The target is a RelE/ParE family toxin of a type II toxin-antitoxin system from the Bacteroidota/Chlorobiota group, possibly a single domain of it: MKNQFKRNVFFYREYFMEFFEPLPDHVKEKITWTLNLIVELERIPTNYFKYITSSSGLYEIRIEYSSNIYRVFSFFDEGNLLVVINGFQKKSNKVPLRKIELAEKLKKNYFDEKENGKHDFIR

The starting design is a 93-residue minibinder: MKSKKEEKELYKLYQYIVKDLNDKQKVIVKKVLVLLEGPLKIAIMSIQSVPPEKKDEAFKLFEEAVEKLKKAKNKKERIEVFKEFQEKIRKLL

Co-folded model of the target and the binder:
């Protein structure tokens, strides 16, 4: 049987869950639904998933519920693995630079940990 | 009581999670998804990120996380169970 799913997800440390856990149940449902689309669809419409221009490979997962806007940052690792990191509720028309900078730092930490794991043997 | 809409969403999550699991594991996932209202539901998506030959081990880690979740007393403890589960899954990727 062929794999009908196009991507897999992994949640890096506590960052996503710290954002997700206090949210209202209906928002949690919408985020979960959005993640199911992301793993399922060959091409994801940009109203759900979009590259952050001028970033180092960051994508935003885009969720809206009853005029409330949420963003969750992510990036790809090997094997179509989507690594999900920090999220926030968007309160203005712009994504704050501090949120993008945090996501870049988290992405760097993730890959640095991968490299350190490869070099632990040397020490 | 869960609505029809909530049942559809749980079923879609279930379909994703159980890919390549055996029948015994599928029954366990179904029971857990019905019982869990918290963040661990979404975290189990990571089982599918593990290579097929390690999925039994990933599923054992999931079962351990569910048992810890049953003992968790507040959201801070639930987040810690989530974090610990993801860190263990990462070692299998």
């Amino acid at each position: 049987m062929k794999n009908q799913f196009k991507r897999n997800v992994f949640f890096y440390r506590e960052y996503f869950m710290e954002f997700f856990e206090p949210l209202p149940d209906h928002v949690k449902e919408k985020i979960t639904w959005t993640l199911n689309l992301i793993v399922e669809l060959e091409r994801i419409p940009t109203n759900y998933f979009k590259y952050i221009t001028s970033s180092s490979g960051l994508y935003e997962i885009r969720i809206e519920y009853s005029s409330n806007i949420y963003r969750v940052f992510s990036f790809f690792d090997e094997g179509n693995l989507l690594v999900v990191i920090n999220g926030f509720q968007k309160k203005s028309n712009k994504v704050p630079l501090r949120k993008i900078e945090l996501a870049e730092k988290l992405k760097k930490n993730y890959f640095d940990e991968k490299e350190n794991g490869k070099h632990d043997f040397i020490r | 009581m869960k609505s029809k809409k909530e049942e559809k969403e749980l079923y879609k999550l279930y379909q994703y999670i159980v890919k390549d699991l055996n029948d015994k594991q599928k029954v366990i996932v179904k029971k857990v998804l019905v019982l869990l209202e918290g963040p661990l539901k979404i975290a189990i998506m990571s089982i599918q990120s593990v290579p097929p030959e390690k999925k039994d081990e990933a599923f054992k880690l999931f079962e351990e996380a569910v048992e810890k979740l049953k003992k968790a007393k507040n959201k801070k403890e639930r987040i810690e169970v989530f974090k610990e589960f993801q860190e263990k899954i990462r070692k299998l990727l």

The site combines a target strand (N8 to F11) with neighbouring helices that present hydrophobic side chains (F16, M17, F20, W33, L35) and acidic ones (E14, E18, E21, E40, E113). The binder meets it mainly through helices 1, 3 and 5. All structures and effects described here are predicted by a model, and none has been measured experimentally.

## Mutant 1: S49F

Binder S49, in helix 3, hydrogen-bonds to the backbone of target V9. Replacing it with phenylalanine is predicted to impair binding severely, so the starting design remains the baseline, the best design so far. The ring lies against target F5, R7 and N8, but the binder shifts and its Y16 loses target N8 and V39. The new packing probably cannot make up for the lost hydrogen bond and the displacement.

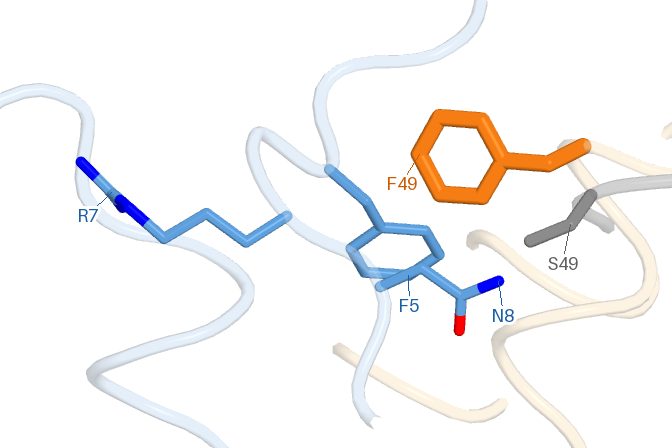
S49F near target F5, R7 and N8, with the old binder overlaid on the new pose, the old side chain gray, the new one orange and target residues blue. These views use one predicted model apiece and draw its polar contacts as dashes; the text goes by what most predictions agree on, which may be fewer bonds.

## Mutant 2: Q48P

Binder Q48, in helix 3, only grazes target N8. With proline here, predicted affinity is higher, and the mutant becomes the baseline. P48 is just as peripheral, but binder Y16 gains a hydrogen bond to the backbone of target V9, while binder I42 loses target L35 and binder K83 loses its salt bridge to target E14. Proline restricts the backbone and may subtly reseat this region against the target strand.

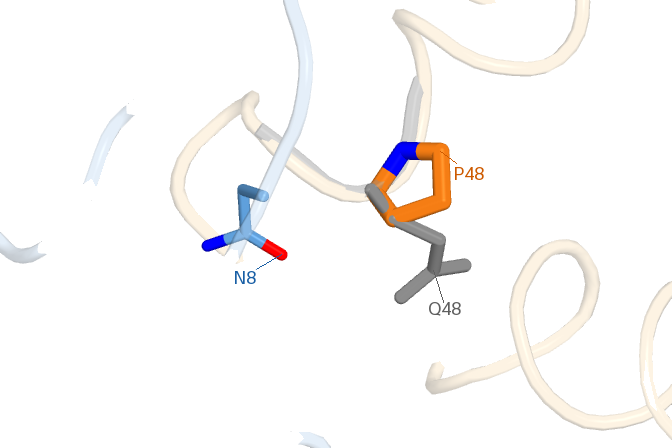
Q48P beside target N8.

## Mutant 3: I79V and K91L

Both mutations lie in helix 5, where binder I79 rests on target E18 and E21 and binder K91 makes no lasting target contact. The pair is predicted to be harmless but brings no gain, and is not kept. V79 touches target E14, M17 and E18, while L91 stays off the interface. Valine seems able to do much the same job as isoleucine.

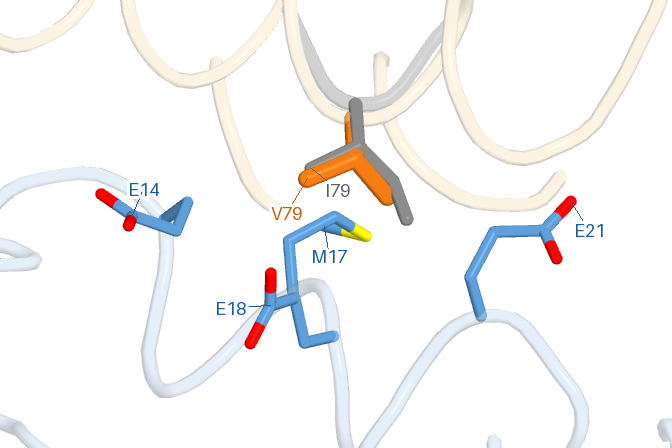
I79V among target E14, M17, E18 and E21.

## Mutant 4: P39A

Binder P39, in helix 3, sits against target M17. The alanine mutant is less likely to bind, by the model, and the baseline stands. A39 still touches target M17, and binder I79 now reaches it too, so the contacts do not explain the decline.

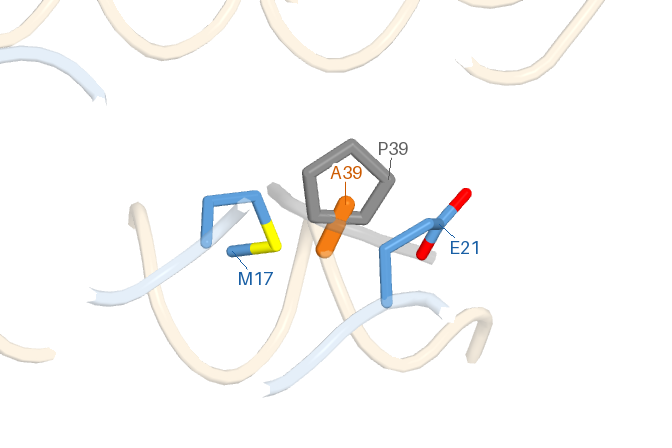
P39A with target M17 and E21.

## Mutant 5: I44A

Binder I44, in helix 3, has no persistent contact with the target. Trimming it to alanine is predicted to improve binding, and I44A joins Q48P in the baseline. A44 is also off the interface, but binder I79 gains target M17, and binder E6 no longer lies near the like-charged target E29. The benefit is probably indirect, perhaps through the way the binder's helices settle together.

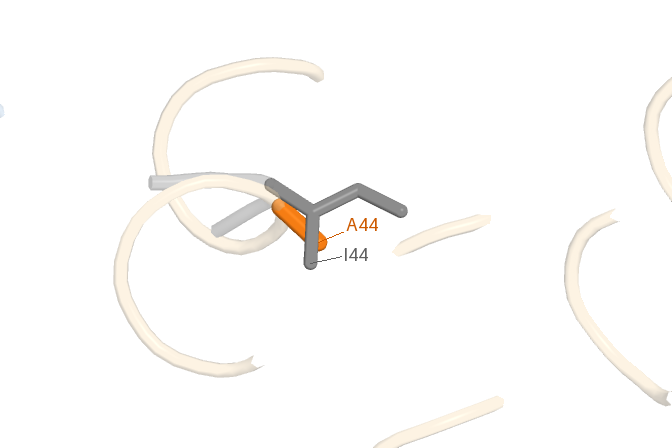
I44A, with no target residue near enough to be drawn.

## Mutant 6: P39A

Binder P39, still against target M17, is again changed to alanine, now with I44A present. Predicted affinity is essentially unchanged, and the baseline keeps proline. A39 retains the contact with target M17, and no others change. The contrast with mutant 4 suggests that this mutation's effect depends on the surrounding sequence.

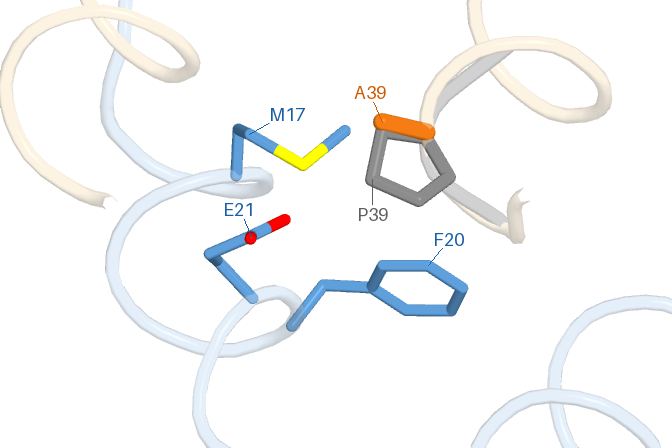
P39A near target M17, F20 and E21.

## Mutant 7: K12R and S49E

In the baseline, binder K12 of helix 1 brushes target N36 and E40, and binder S49 bonds to the backbone of target V9. Together the mutations are predicted to be very harmful, and neither is kept. R12 forms a salt bridge with target E40, but E49 loses the backbone bond and scarcely reaches target N3 and N8. The binder shifts, and helix 1 gives up contacts made by its E9, L13 and Y16. This mutant alone cannot assign the damage to either mutation.

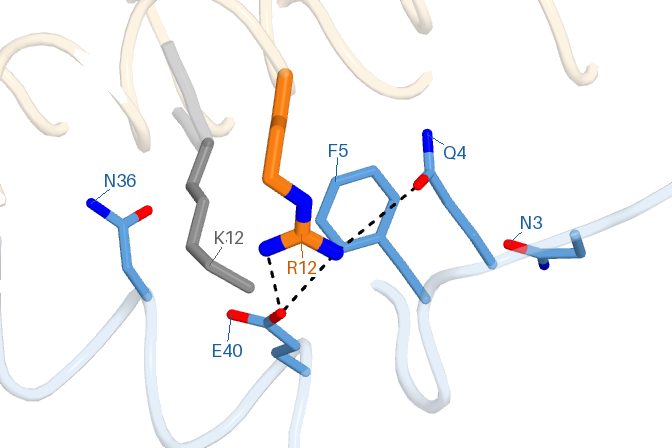
K12R with target N3, Q4, F5, N36 and E40.

## Mutant 8: S49E

Binder S49, the partner of the target V9 backbone, now becomes glutamate on its own. Predicted affinity is far lower, and the baseline is retained. E49 again only skims target N3 and N8, the binder moves, and the same helix 1 contacts disappear. S49E is thus sufficient for a loss like that of mutant 7. Since phenylalanine also fares badly, the position probably needs a small side chain that can hydrogen-bond to the strand at close range.

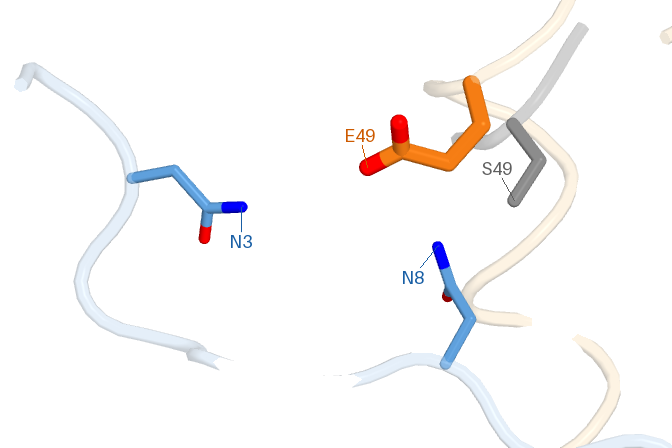
S49E near target N3 and N8, with the old binder overlaid on the new pose.

## Mutant 9: M45F

Binder M45, in helix 3, nestles against target V9 and L35. Phenylalanine here is predicted to impair binding and is not carried forward. The ring touches target F11, T32, L35 and N36 but leaves target V9, and binder L13 loses target N36. Flexible methionine may fit this space better than a rigid ring, even though the ring reaches more neighbours.

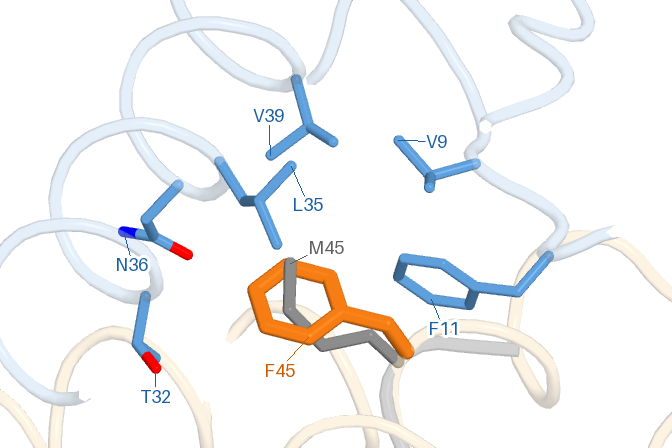
M45F among target V9, F11, T32, L35, N36 and V39.

## Mutant 10: P48Y

Binder P48 makes only glancing contact with target N8. With tyrosine in its place, the design is much less likely to bind, by the model, so proline stays. Y48 lies against target N3, Q4 and F5 in a shifted pose. Binder Y16 loses both the target V9 backbone and target V39, and binder I42 loses target F11. As with S49F, an aromatic ring against this target loop appears to come at the expense of the existing interface.

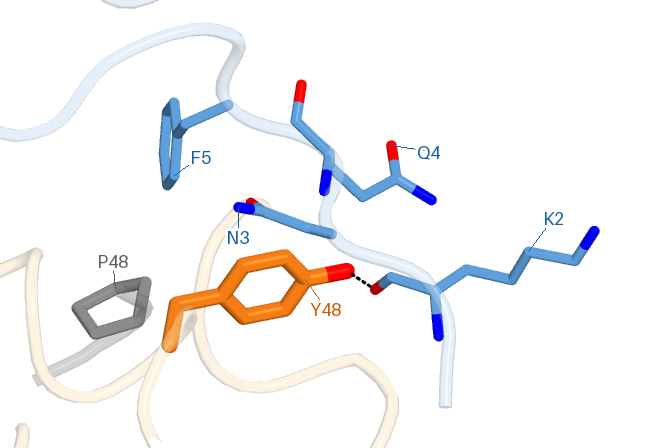
P48Y near target K2, N3, Q4 and F5, with the old binder overlaid on the new pose.

## Mutant 11: R78F and R90M

Two helix 5 arginines become hydrophobic residues. Binder R78 forms a salt bridge with target E21. Binder R90 lies against target F10 and Y110, hydrogen-bonds to the latter's backbone and pairs with target E113. The double mutation is predicted to impair binding greatly and is discarded. The model finds no reliable placement for this binder, so new contacts cannot be described. Loss of the charge pairs is a plausible cause, but each mutation's share is unknown.

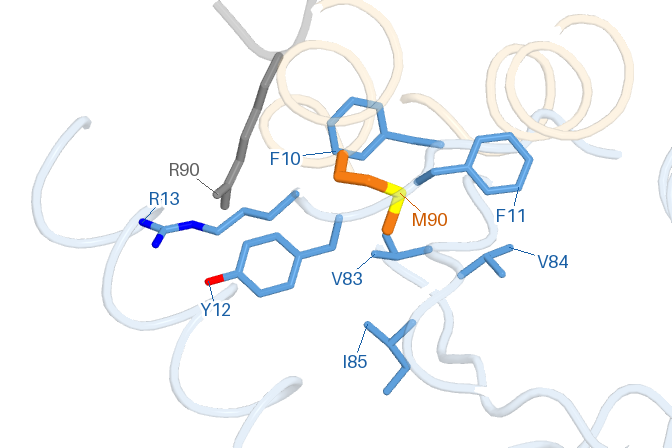
R90M, with the mutant overlaid on the earlier design's pose, near target F10 to R13 and V83 to I85.

## Mutant 12: I79V

Binder I79, which now rests on target M17, E18 and E21, is shortened to valine with no accompanying mutation. The change is predicted to be neutral, and the baseline keeps isoleucine. V79 holds the same partners, although binder E6 again approaches target E29. In line with mutant 3, the extra carbon of isoleucine appears dispensable.

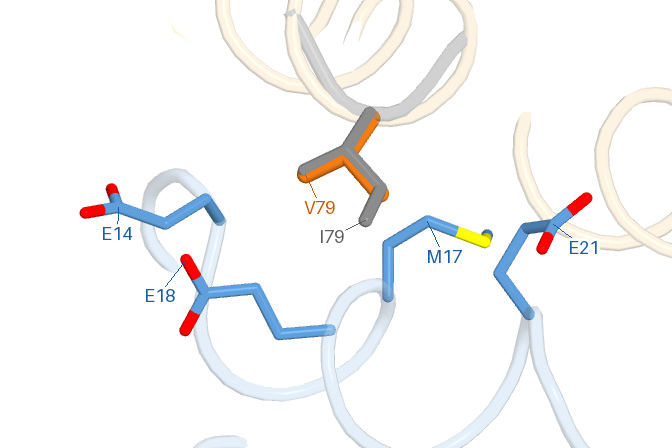
I79V beside target E14, M17, E18 and E21.

## Mutant 13: E37D and P39A

Binder E37 lies in a loop and has no stable target contact, while binder P39 touches target M17. This pair is predicted to be helpful, and both mutations enter the baseline. D37 stays off the interface and A39 keeps target M17. Elsewhere, binder Y16 gains a hydrogen bond to target N8, binder R78 adds packing against target E21, and binder E87 pairs with target R13.

P39A alone is neutral on the same baseline (mutant 6), which points to E37D, by itself or together with A39. The shorter acid may adjust the loop before helix 3.

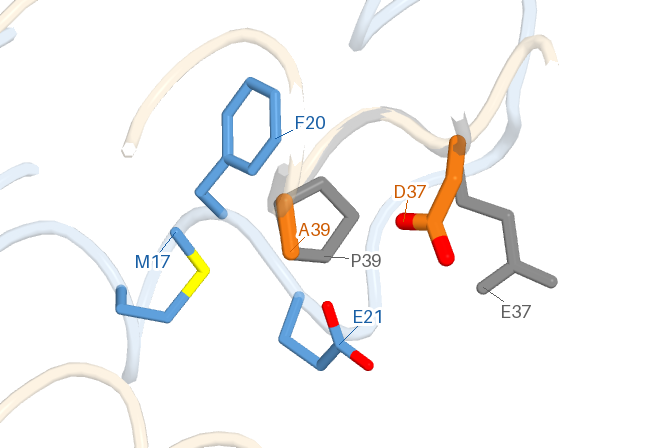
P39A and E37D with target M17, F20 and E21.

## Mutant 14: K19R

Binder K19, in a loop, lightly touches target N3 and N8. Arginine leaves predicted affinity about where it is, and is not adopted. R19 lies against target F5 and hydrogen-bonds to target N8, while binder Y16 loses its own bond to that residue and gains packing on target V9. Exchanging one hydrogen bond for another probably yields little net benefit.

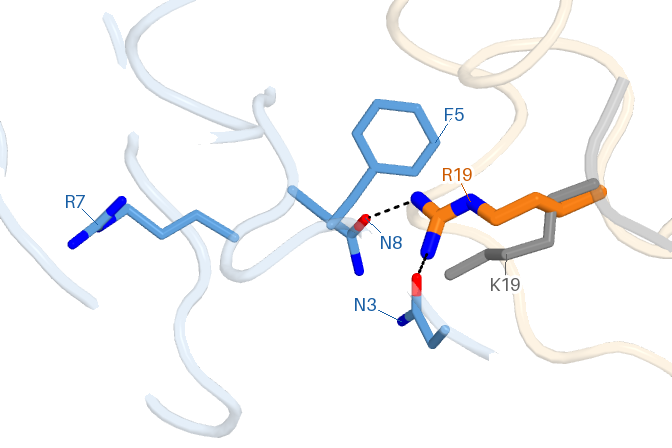
K19R near target N3, F5, R7 and N8.

## Mutant 15: R78K

Binder R78 both leans on target E21 and forms a salt bridge with it. Lysine is predicted to be harmless, though no better, so the baseline is unchanged. K78 preserves the salt bridge, while packing against target E21 from binder positions 78 and 79 is lost, as is the bond from binder Y16 to target N8. Positive charge seems to matter more here than the exact side chain.

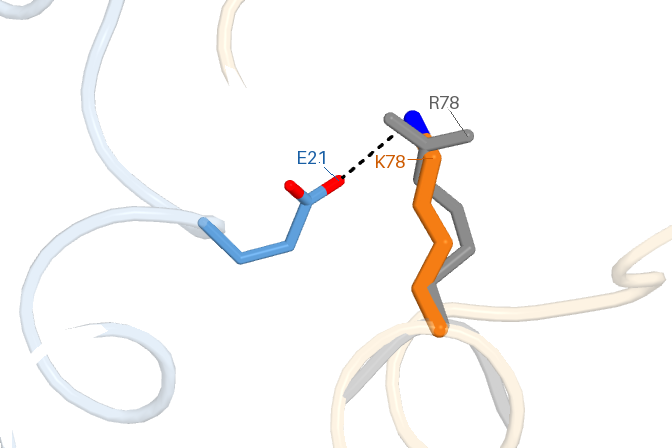
R78K beside target E21.

## Mutant 16: R78E and F82Y

In helix 5, binder R78 pairs with target E21, and binder F82 sits against target F11 and M17. With both mutated, predicted affinity is lower, and neither mutation is kept. E78 places a negative charge near target E21, while Y82 keeps target M17 but loses target F11. Binder Q86 also loses its bond to the target F11 backbone. Charge repulsion and a hydroxyl in a hydrophobic patch could each contribute, but their effects are not separated.

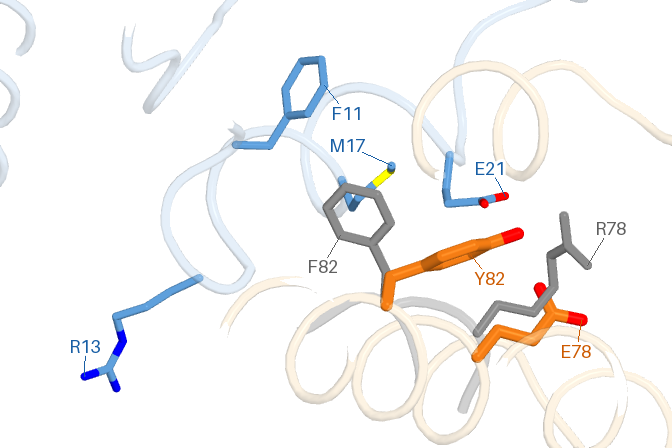
F82Y and R78E with target F11, R13, M17 and E21.

## The resulting design

The best design overall is mutant 13, which carries E37D, P39A, I44A and Q48P: MKSKKEEKELYKLYQYIVKDLNDKQKVIVKKVLVLLDGALKIAAMSIPSVPPEKKDEAFKLFEEAVEKLKKAKNKKERIEVFKEFQEKIRKLL

Its predicted affinity is far higher than that of the starting design, and its interface is modelled with confidence. None of the retained side chains gains a target contact of its own, so the improvement probably comes from better seating of residues already present.

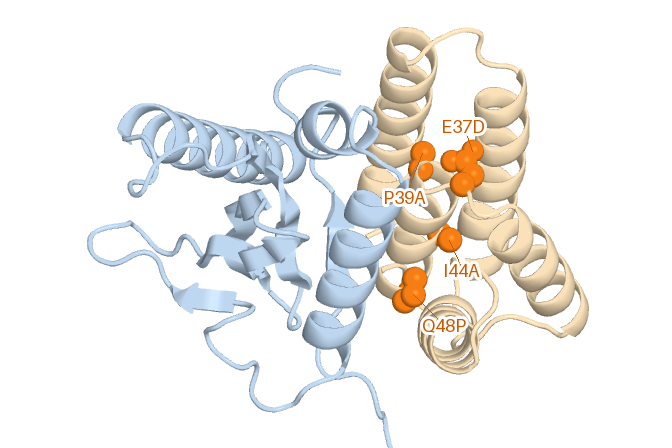
The whole final complex, with the target pale blue, the binder pale orange and side chains that differ from the start as orange spheres.

## What the target wants from a binder

The predictions favor hydrogen bonds to the backbone of the target strand: binder S49 and Y16 to target V9, and binder Q86 to target F11. Position 49 is best left small and polar. Beside these bonds, binder I42, M45 and F82 cover the hydrophobic surface formed by target V9, F11, F16, M17, F20 and L35, with methionine preferred to phenylalanine at 45. Binder I89 and L93 cover target F10, and binder position 79 accepts isoleucine or valine.

Around this core, the predictions favor complementary charges. Arginine or lysine at binder position 78 pairs with target E21, and binder R90, K12 and E87 pair with target E113, E40 and R13, respectively. Many of these positions, in the core and around it, are never mutated alone, so their roles rest mainly on modelled contacts.

The predictions disfavor aromatic rings at binder positions 48 and 49, glutamate at 49, replacing both R78 and R90 with hydrophobic residues, and combining R78E with F82Y. They favor compact residues at or beyond the edge of the interface (binder D37 with A39, A44 and P48) over larger ones that add contacts but displace the binder.